# Side-chain swaps in a nanobody against riboflavin synthase

Target, riboflavin synthase: MFTGIVQGVATIDNLVVEPGLSSFTIRFPDDQIQDVSIGASVAINGTCLTVTRQEGNRLFFDAMQETLRATTLGDLKTGDRVNFERAARIGDEIGGHLLSGHIHTTADIVSIDRPENNCTLEFEVPESWARYLFPKGYIAINGCSLTIGEVRENRFNVYLIPETLRATTFGDVSVGDRVNIEVDSQTQTIVDTLARMGYDRPAS

Starting nanobody, numbered sequentially rather than by an antibody scheme: QVQLVETGGGLVQPGGSLRLSCTASGFTGIIMVMTWYRQAPGKQRELVAVIIPSLDLTNYTDSVRGRFTISRDNTKNMVYLQMNSLKPEDTAVYYCNVDFGDSWGQGTQVTVSS

Co-folded model of the target and the binder:
Amino acid sequence: MFTGIVQGVATIDNLVVEPGLSSFTIRFPDDQIQDVSIGASVAINGTCLTVTRQEGNRLFFDAMQETLRATTLGDLKTGDRVNFERAARIGDEIGGHLLSGHIHTTADIVSIDRPENNCTLEFEVPESWARYLFPKGYIAINGCSLTIGEVRENRFNVYLIPETLRATTFGDVSVGDRVNIEVDSQTQTIVDTLARMGYDRPAS
Amino acid sequence: QVQLVETGGGLVQPGGSLRLSCTASGFTGIIMVMTWYRQAPGKQRELVAVIIPSLDLTNYTDSVRGRFTISRDNTKNMVYLQMNSLKPEDTAVYYCNVDFGDSWGQGTQVTVSS
Repeated sequence: MFTGIVQGVATIDNLVVEPGLSSFTIRFPDDQIQDVSIGASVAINGTCLTVTRQEGNRLFFDAMQETLRATTLGDLKTGDRVNFERAARIGDEIGGHLLSGHIHTTADIVSIDRPENNCTLEFEVPESWARYLFPKGYIAINGCSLTIGEVRENRFNVYLIPETLRATTFGDVSVGDRVNIEVDSQTQTIVDTLARMGYDRPAS
Repeated sequence: QVQLVETGGGLVQPGGSLRLSCTASGFTGIIMVMTWYRQAPGKQRELVAVIIPSLDLTNYTDSVRGRFTISRDNTKNMVYLQMNSLKPEDTAVYYCNVDFGDSWGQGTQVTVSS
């Protein structure tokens, strides 16, 4: 269980590719993982992975073929920076919204606008996922819980404040970058229920 | 905790009209979907009408299409069901709902008798 409050940015130190499996060595800020254990869950750019080994401030993870195909994890290389969030514990405050850490799709950054002290990112999702985009609804982008601004067809924007830009990889993105998307589970349930009932189309 | 209050029911002759109202309170965030259901005695609750405000979309079950109109007041947390050309088979307790949630009001009784 995750909340979409990114705890920091980590770096890919090493990547070993095997048939159907990639093994990541990820370097974390020293003060963020001192009490982590083998088998703990960590979201990496919003993707829930399981810690297989620890060496100091480095955690090791395995990603199976389906995860590599379905997320941006298959694009990672040594030196890349990623958002991370450790799994929520019983009694933790929930600052964002409830997230599973299972990525539904990916999106492309199609525009970046940086007016003074602000940043607006626009994303394009596959058309089949557009029905889950609601103005003022939640979305998780690379594991960061954000509020959707405007929606037009299969595109949406978000408005980022300086704290979010400092605390996440979003301060360093470029047009054309691909990001992981987890749609809001409540929104998905509502939309899928309407579709099953045949009420997702205009009345004539 | 979401609270729903339905009003506007009553006794009406076949061919008559009623306007139902629903007030929703106690929710956090935005309401994405508003719905009307009805339940006749001994029957299961059935969906009657749906409105999705952000999509400007309305839809209806076939038995009421063209006779009932769902709408909302954008300045208030209210949803309406305008029921025209009422038939005896429309007799039921009518309930509103938000976001397909588990909270229900007491409903409002509509009785259409010849």

All structures and binding effects described here come from computation, not from measurement.

## 1. Arginine in place of Leu57

The first variant puts arginine in place of Leu57, a binder CDR2 residue that rests against the target's Arg201. When this swap is introduced into the starting nanobody, predicted binding improves.

Arg57 makes a hydrogen bond to the backbone of target Asp200 and lies against Pro202. The gain probably comes from its polar tip, which can engage the backbone as a leucine side chain cannot. This variant becomes the parent sequence, the best design so far and the base for further swaps.

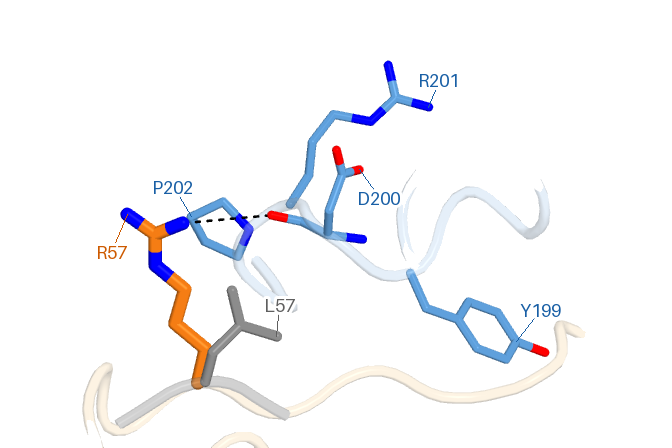
Arginine (orange) in place of binder Leu57 (gray), with target Tyr199, Asp200, Arg201 and Pro202 in blue. Each close-up shows one of several predicted models, with close polar atoms joined by dashes; only those that persist from model to model count as bonds in the text.

## 2. Tyrosine in place of Val33

Val33, in the binder's CDR1, touches Ile190 on a target helix. With tyrosine in its place, the nanobody is predicted to be a far poorer binder than the parent sequence.

The variant has no reliable modelled position on the target. A likely explanation is that the space beside the helix suits a compact side chain and cannot take an aromatic ring. Val33 stays.

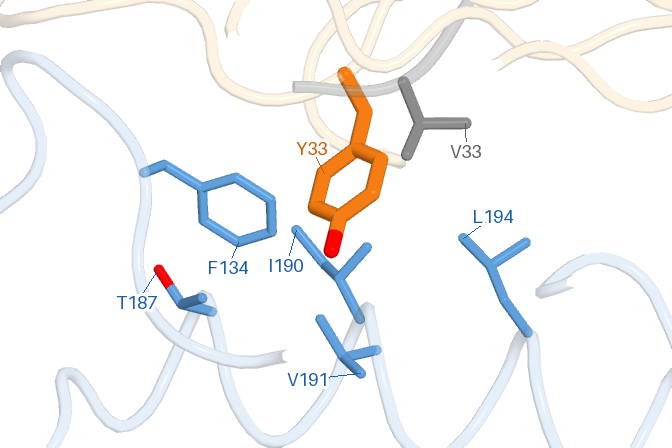
Tyrosine in place of Val33, with target Phe134, Thr187, Ile190, Val191 and Leu194.

## 3. Isoleucine in place of Met32, arginine in place of Phe100

This variant combines isoleucine in place of Met32 in CDR1 with arginine in place of Phe100 in CDR3. Met32 contacts target Phe134, Thr187 and Ile190, while Phe100 covers Ile190, Thr193, Leu194 and Met197 along the helix. The computed binding call for the pair is a large loss.

No dependable complex emerges. Arginine may bring a charge onto a mostly nonpolar surface, and isoleucine may lack methionine's reach, but the effects cannot be separated. Neither swap is kept.

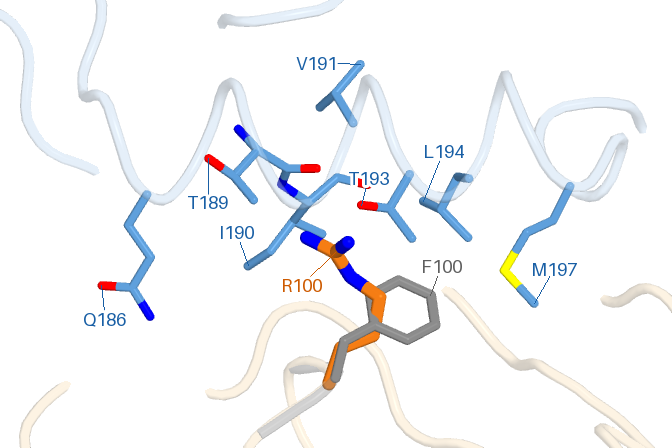
Arginine in place of Phe100, overlaid on the parent's pose, with target residues including Ile190, Thr193, Leu194 and Met197.

## 4. Lysine in place of Val33

Lysine goes in place of the binder's Val33, next to target Ile190. Upon this swap, the complex is predicted to form far less readily.

The model cannot place the variant with certainty. Lysine is long and charged, and burying it against a hydrophobic helix face without an acidic partner would probably be costly. The parent sequence keeps valine.

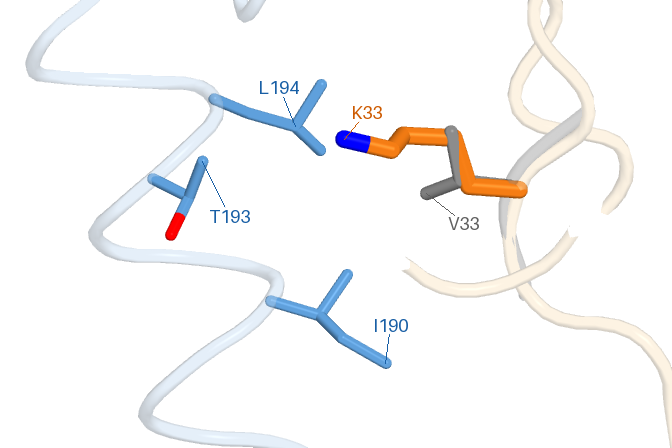
Lysine in place of Val33, overlaid on the parent's pose, with target Ile190, Thr193 and Leu194.

## 5. Tyrosine in place of Asn59

The binder's Asn59, in CDR2, sits against target Tyr199 and hydrogen-bonds to the backbone of Arg201. When tyrosine is introduced in its place, predicted binding declines.

The resulting arrangement is too uncertain to assign contacts. A small amide may fit beside this target loop more easily than a bulky ring, whose hydroxyl lies much farther out. Asn59 is retained.

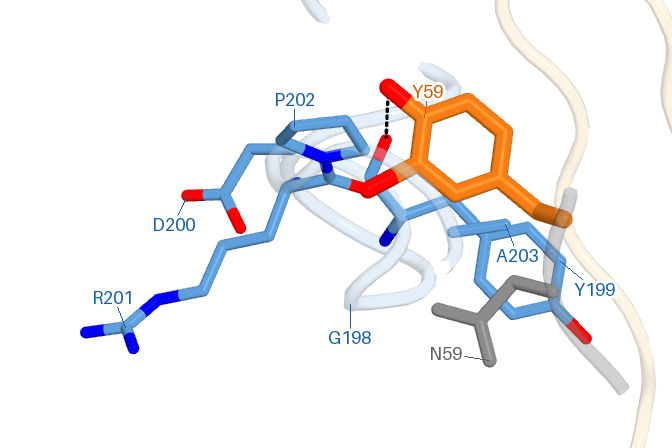
Tyrosine in place of Asn59, with the target loop from Gly198 to Ala203.

## 6. Glutamine in place of Ile30, isoleucine in place of Val33

CDR1 receives glutamine in place of Ile30, which touches target Lys136, and isoleucine in place of Val33, which touches target Ile190. The prediction is a poorer binder than the parent sequence.

No trustworthy binding geometry is found. Even one extra carbon may crowd position 33, although the more polar residue at position 30 could equally be responsible. Both swaps are dropped.

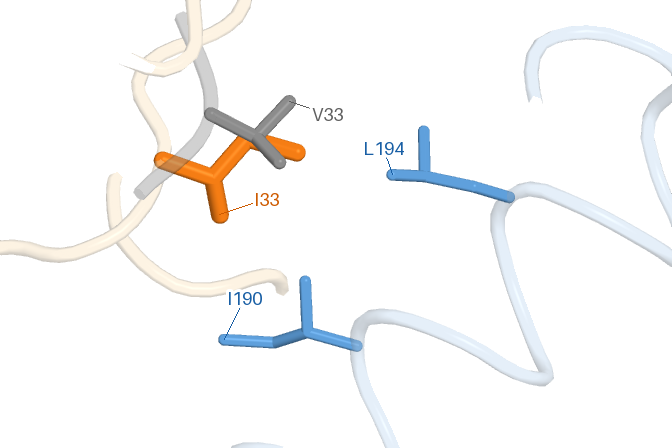
Isoleucine in place of Val33, with target Ile190 and Leu194.

## 7. Threonine in place of Arg57

Threonine goes in place of the binder's Arg57, which bonds to the backbone of target Asp200 and leans on Pro202. The computed binding call is a loss.

Where this variant would sit is unclear. Threonine can also donate a hydrogen bond, but it is probably too short to reach the backbone that arginine engages. Arg57 stays.

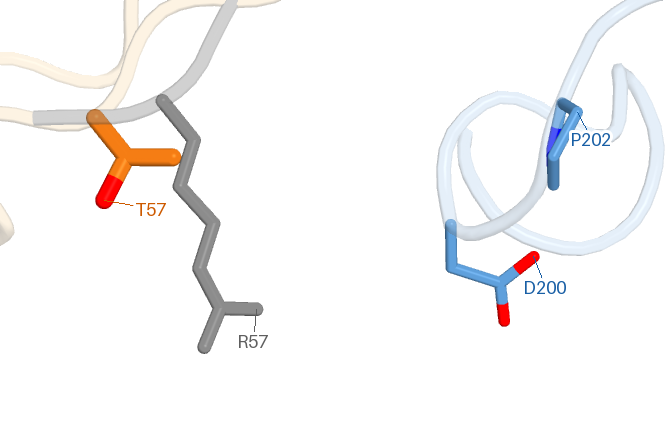
Threonine in place of Arg57, with target Asp200 and Pro202.

## 8. Phenylalanine in place of Val33

This variant has phenylalanine in place of Val33, the binder residue beside target Ile190. With this swap, the complex is expected to form much less readily.

The prediction does not settle on a bound structure. Phenylalanine lacks tyrosine's hydroxyl and lysine's charge yet also fares very poorly, which suggests that bulk alone is enough to disrupt this position. Valine remains.

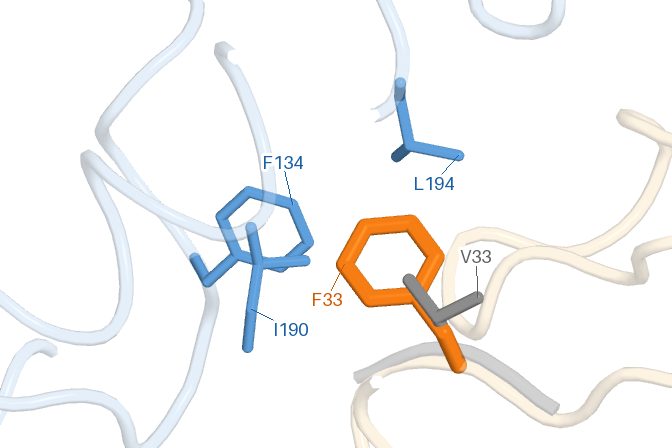
Phenylalanine in place of Val33, overlaid on the parent's pose, with target Phe134, Ile190 and Leu194.

## 9. Tyrosine in place of Ser54, asparagine in place of Asp99

Tyrosine goes in place of Ser54 in CDR2, which only grazes target Phe134 and Pro135, and asparagine in place of Asp99 in CDR3, which contacts target Ile190. When both enter the parent sequence, predicted binding improves.

Tyr54 lies against target Phe134 and Leu194, and Asn99 still meets Ile190. Elsewhere, binder Ile30, Ile52 and Leu55 pick up contacts with target Phe134, Tyr199 and Asp200, respectively. Framework residue Leu47 loses touch with target Met197, and Asn59 gives up its bond to the Arg201 backbone.

The ring may fill a hydrophobic gap between loop and helix, while the neutral amide may suit Ile190 better than a charge does. Either could account for the gain, and both are carried forward.

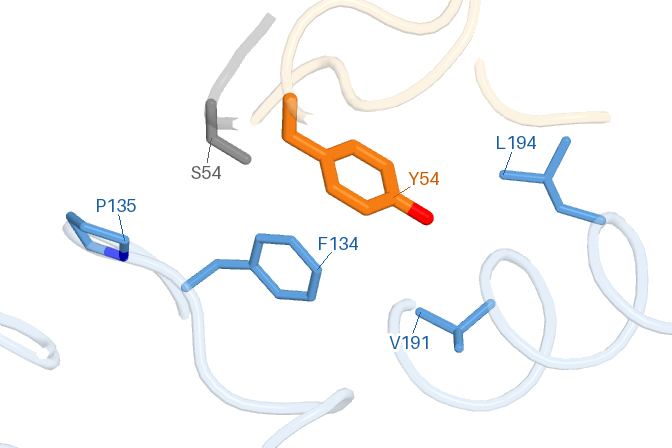
Tyrosine in place of Ser54, with target Phe134, Pro135, Val191 and Leu194.

## 10. Aspartate in place of Thr28

Thr28 in CDR1 has no lasting contact with the target. With aspartate in its place, the binder is predicted to be on par with the parent sequence.

Asp28 makes no consistent contact either, so its charge presumably stays in solvent. The swap is not adopted.

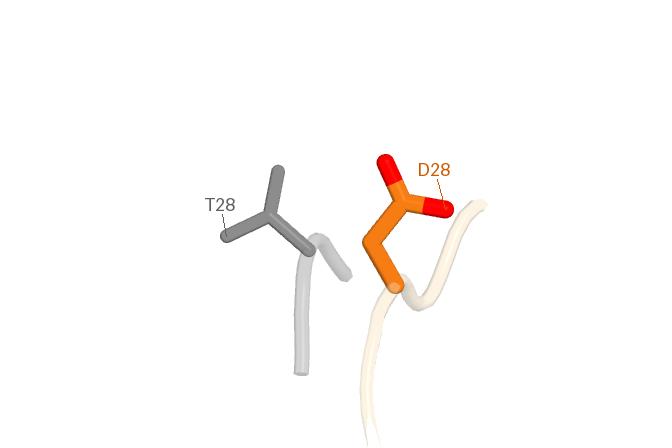
Aspartate in place of Thr28, with no target residue near enough to draw.

## 11. Methionine in place of Val33, valine in place of Tyr54

Here the binder has methionine in place of Val33, beside target Ile190, and valine in place of Tyr54, which spans target Phe134 and Leu194. The computed binding call is a large loss.

No credible placement is obtained. Methionine may overfill position 33, in keeping with the other large residues tried there, and valine may leave a gap where the ring was. Their shares of the loss are unknown, and neither is kept.

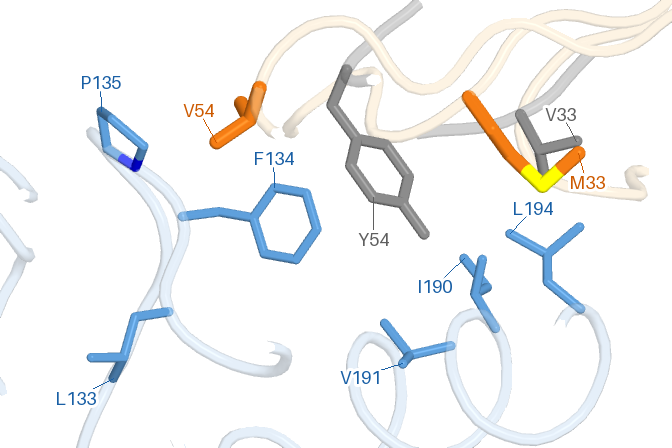
Valine in place of Tyr54 and methionine in place of Val33, with target residues including Phe134, Ile190 and Leu194.

## 12. Phenylalanine in place of Asn99

Phenylalanine goes in place of the binder's Asn99, which adjoins target Ile190. Upon this swap, the modelled complex forms far less readily.

The new contacts cannot be read with confidence. Aspartate and asparagine are both accommodated here and are similar in size, so the ring is probably too large, despite its hydrophobic neighbor. Asn99 stays.

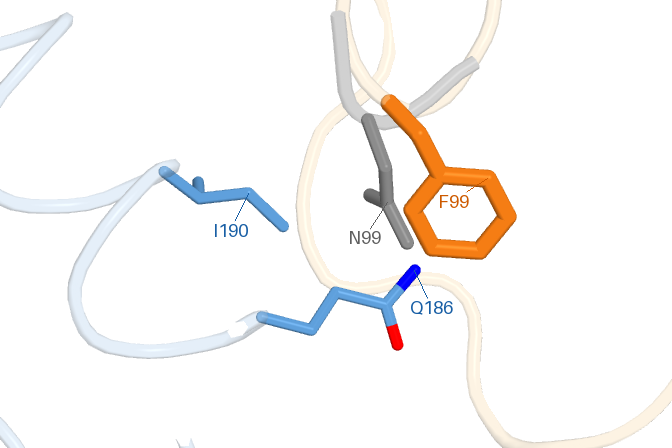
Phenylalanine in place of Asn99, with target Gln186 and Ile190.

## 13. Methionine in place of Arg57

The binder's Arg57 now touches target Arg201 and Pro202 while bonding to the Asp200 backbone. When methionine is introduced in its place, predicted binding declines.

Met57 lies along the same residues but makes no hydrogen bond. Binder Tyr54 trades target Leu194 for Pro135, and binder Ile30 and Ile52 lose Phe134 and Tyr199, respectively. Together with leucine and threonine, this suggests that position 57 needs both length and a hydrogen-bond donor. Arginine is retained.

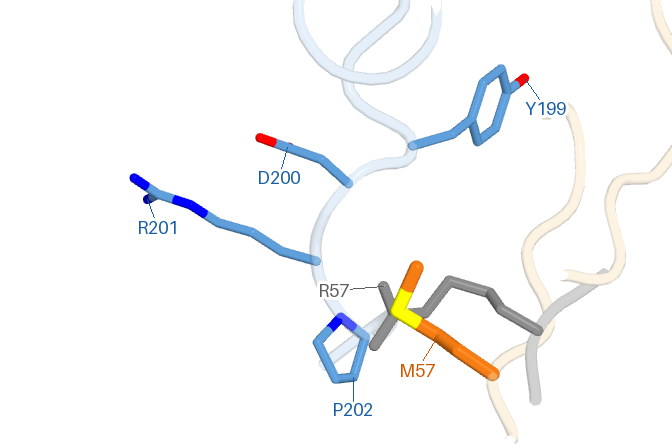
Methionine in place of Arg57, with target Tyr199, Asp200, Arg201 and Pro202.

## 14. Isoleucine in place of Val50

Val50 in CDR2 rests against target Tyr199. With isoleucine in its place, the nanobody is predicted to be a better binder than the parent sequence.

Ile50 keeps that contact, and Tyr199 also gains a contact with binder Leu55 and a hydrogen bond with binder Asn59. The extra carbon may fill spare room and seat the tyrosine more snugly among its neighbors. Ile50 joins the parent sequence.

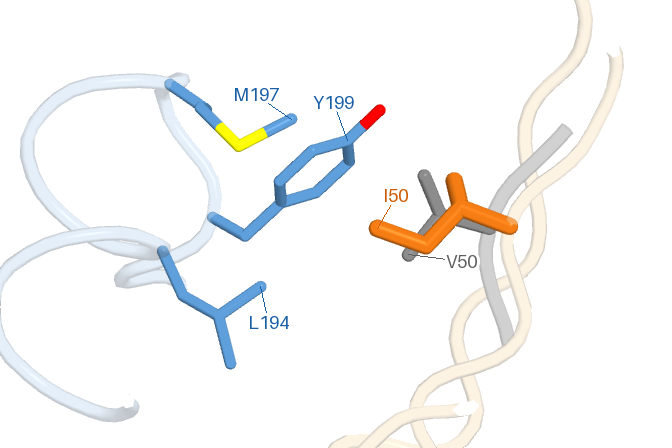
Isoleucine in place of Val50, with target Leu194, Met197 and Tyr199.

## 15. Proline in place of Ile30

This variant puts proline in place of the binder's Ile30, which touches target Phe134 and Lys136. The computed binding call is essentially no change.

Pro30 meets target Gly137 instead. Since the exchange makes little difference, the isoleucine contacts probably contribute only modestly. The parent sequence keeps Ile30.

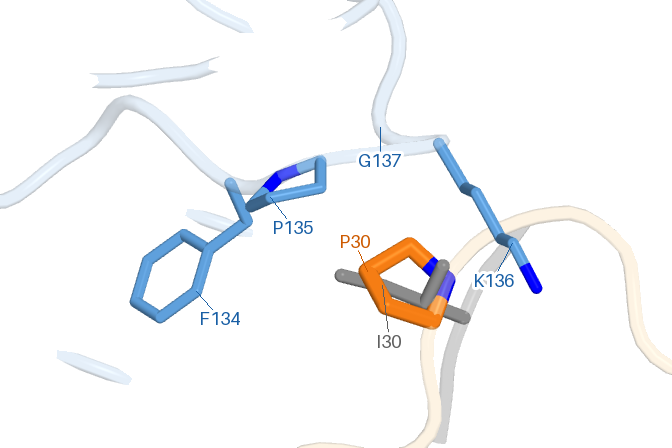
Proline in place of Ile30, with target Phe134, Pro135, Lys136 and Gly137.

## 16. Alanine in place of Leu55

Alanine goes in place of Leu55, a CDR2 residue lying against target Tyr199 and Arg201. Upon this swap, the complex is predicted to form less readily.

Ala55 has no persistent contact with the target. Its methyl group is apparently too short to cover the loop as leucine does. Leu55 stays.

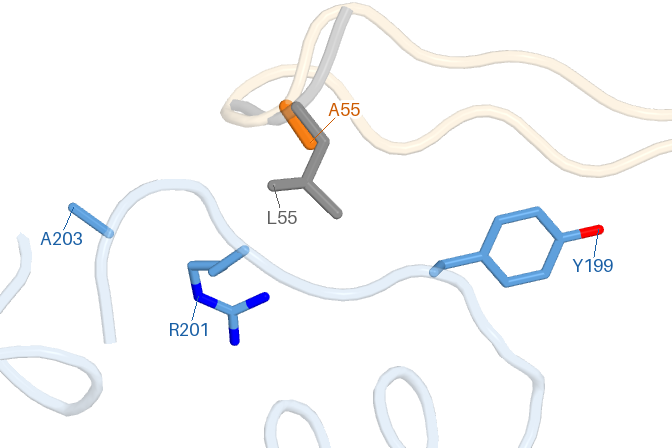
Alanine in place of Leu55, with target Tyr199, Arg201 and Ala203.

## 17. Tyrosine in place of Met32

The binder's Met32 sits among target Phe134, Thr187 and Ile190. When tyrosine is introduced in its place, predicted binding improves.

Tyr32 preserves these contacts and adds a hydrogen bond to Thr187. The ring likely takes over methionine's hydrophobic role, while the hydroxyl suits a polar spot on the helix. Tyr32 is carried forward.

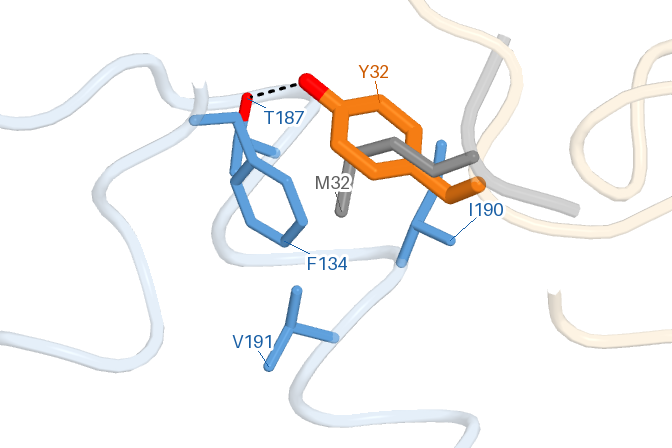
Tyrosine in place of Met32, with target Phe134, Thr187, Ile190 and Val191.

## 18. Phenylalanine in place of Leu55

The binder's Leu55 now contacts target Tyr199, Arg201 and Pro202, and its backbone hydrogen-bonds to that of Ala203. With phenylalanine in its place, the prediction is a far poorer binder than the parent sequence.

Phe55 touches the target from Tyr199 through Pro202, but the Ala203 bond is gone. Binder Tyr54 also loses target Leu194, and binder Arg57 loses Pro202. The larger ring seems to disturb the fit of the surrounding CDR2 residues. Leucine is retained.

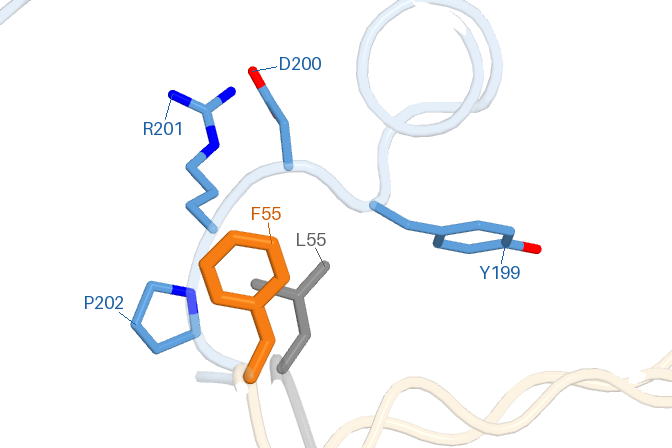
Phenylalanine in place of Leu55, with target Tyr199, Asp200, Arg201 and Pro202.

## The resulting design

The best design is variant 17, which is predicted to bind far better than the starting nanobody and has a confidently modelled interface. It carries Tyr32, Ile50, Tyr54, Arg57 and Asn99.

Final sequence: QVQLVETGGGLVQPGGSLRLSCTASGFTGIIYVMTWYRQAPGKQRELVAIIIPYLDRTNYTDSVRGRFTISRDNTKNMVYLQMNSLKPEDTAVYYCNVNFGDSWGQGTQVTVSS

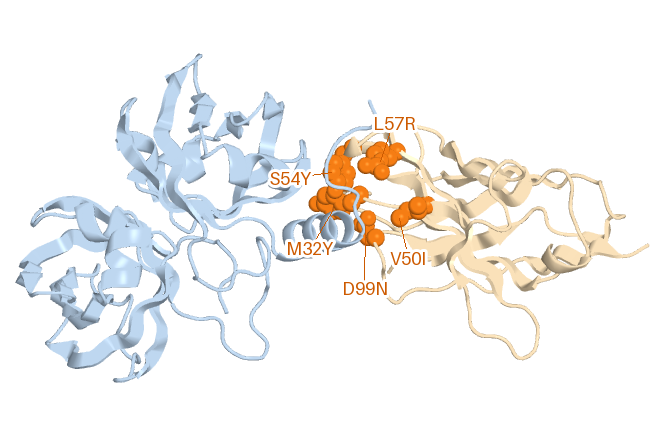
The whole final complex, with the target in pale blue, the binder in pale orange and the side chains that differ from the start as orange spheres.

## What this target wants from a binder

The predictions favor closely fitted, mostly nonpolar cover for the target's Phe134 and the helix from Thr187 to Met197. On the binder, that means tyrosine at 32 to combine packing with a bond to Thr187, a compact valine at 33, and Ile52 and Phe100 against Leu194. Tyrosine at 54 and asparagine at 99 are favored as a pair, with their separate contributions unresolved.

Along the target loop from Tyr199 to Ala203, the predictions favor aliphatic packing supported by hydrogen bonds. Binder Ile50, Ile52 and Leu55 gather around Tyr199, and the small amide of Asn59 bonds to it. Position 57 does best with arginine, a long donor that reaches the target backbone, at Arg201 in the final design.

The predictions disfavor large or charged residues at binder position 33, phenylalanine at 55 or 99, tyrosine at 59, alanine at 55, and short or nonpolar side chains at 57. Positions 28 and 30 tolerate aspartate and proline, respectively, without benefit. Overall, added bulk is favored where it preserves the surrounding fit and brings new packing or a hydrogen bond.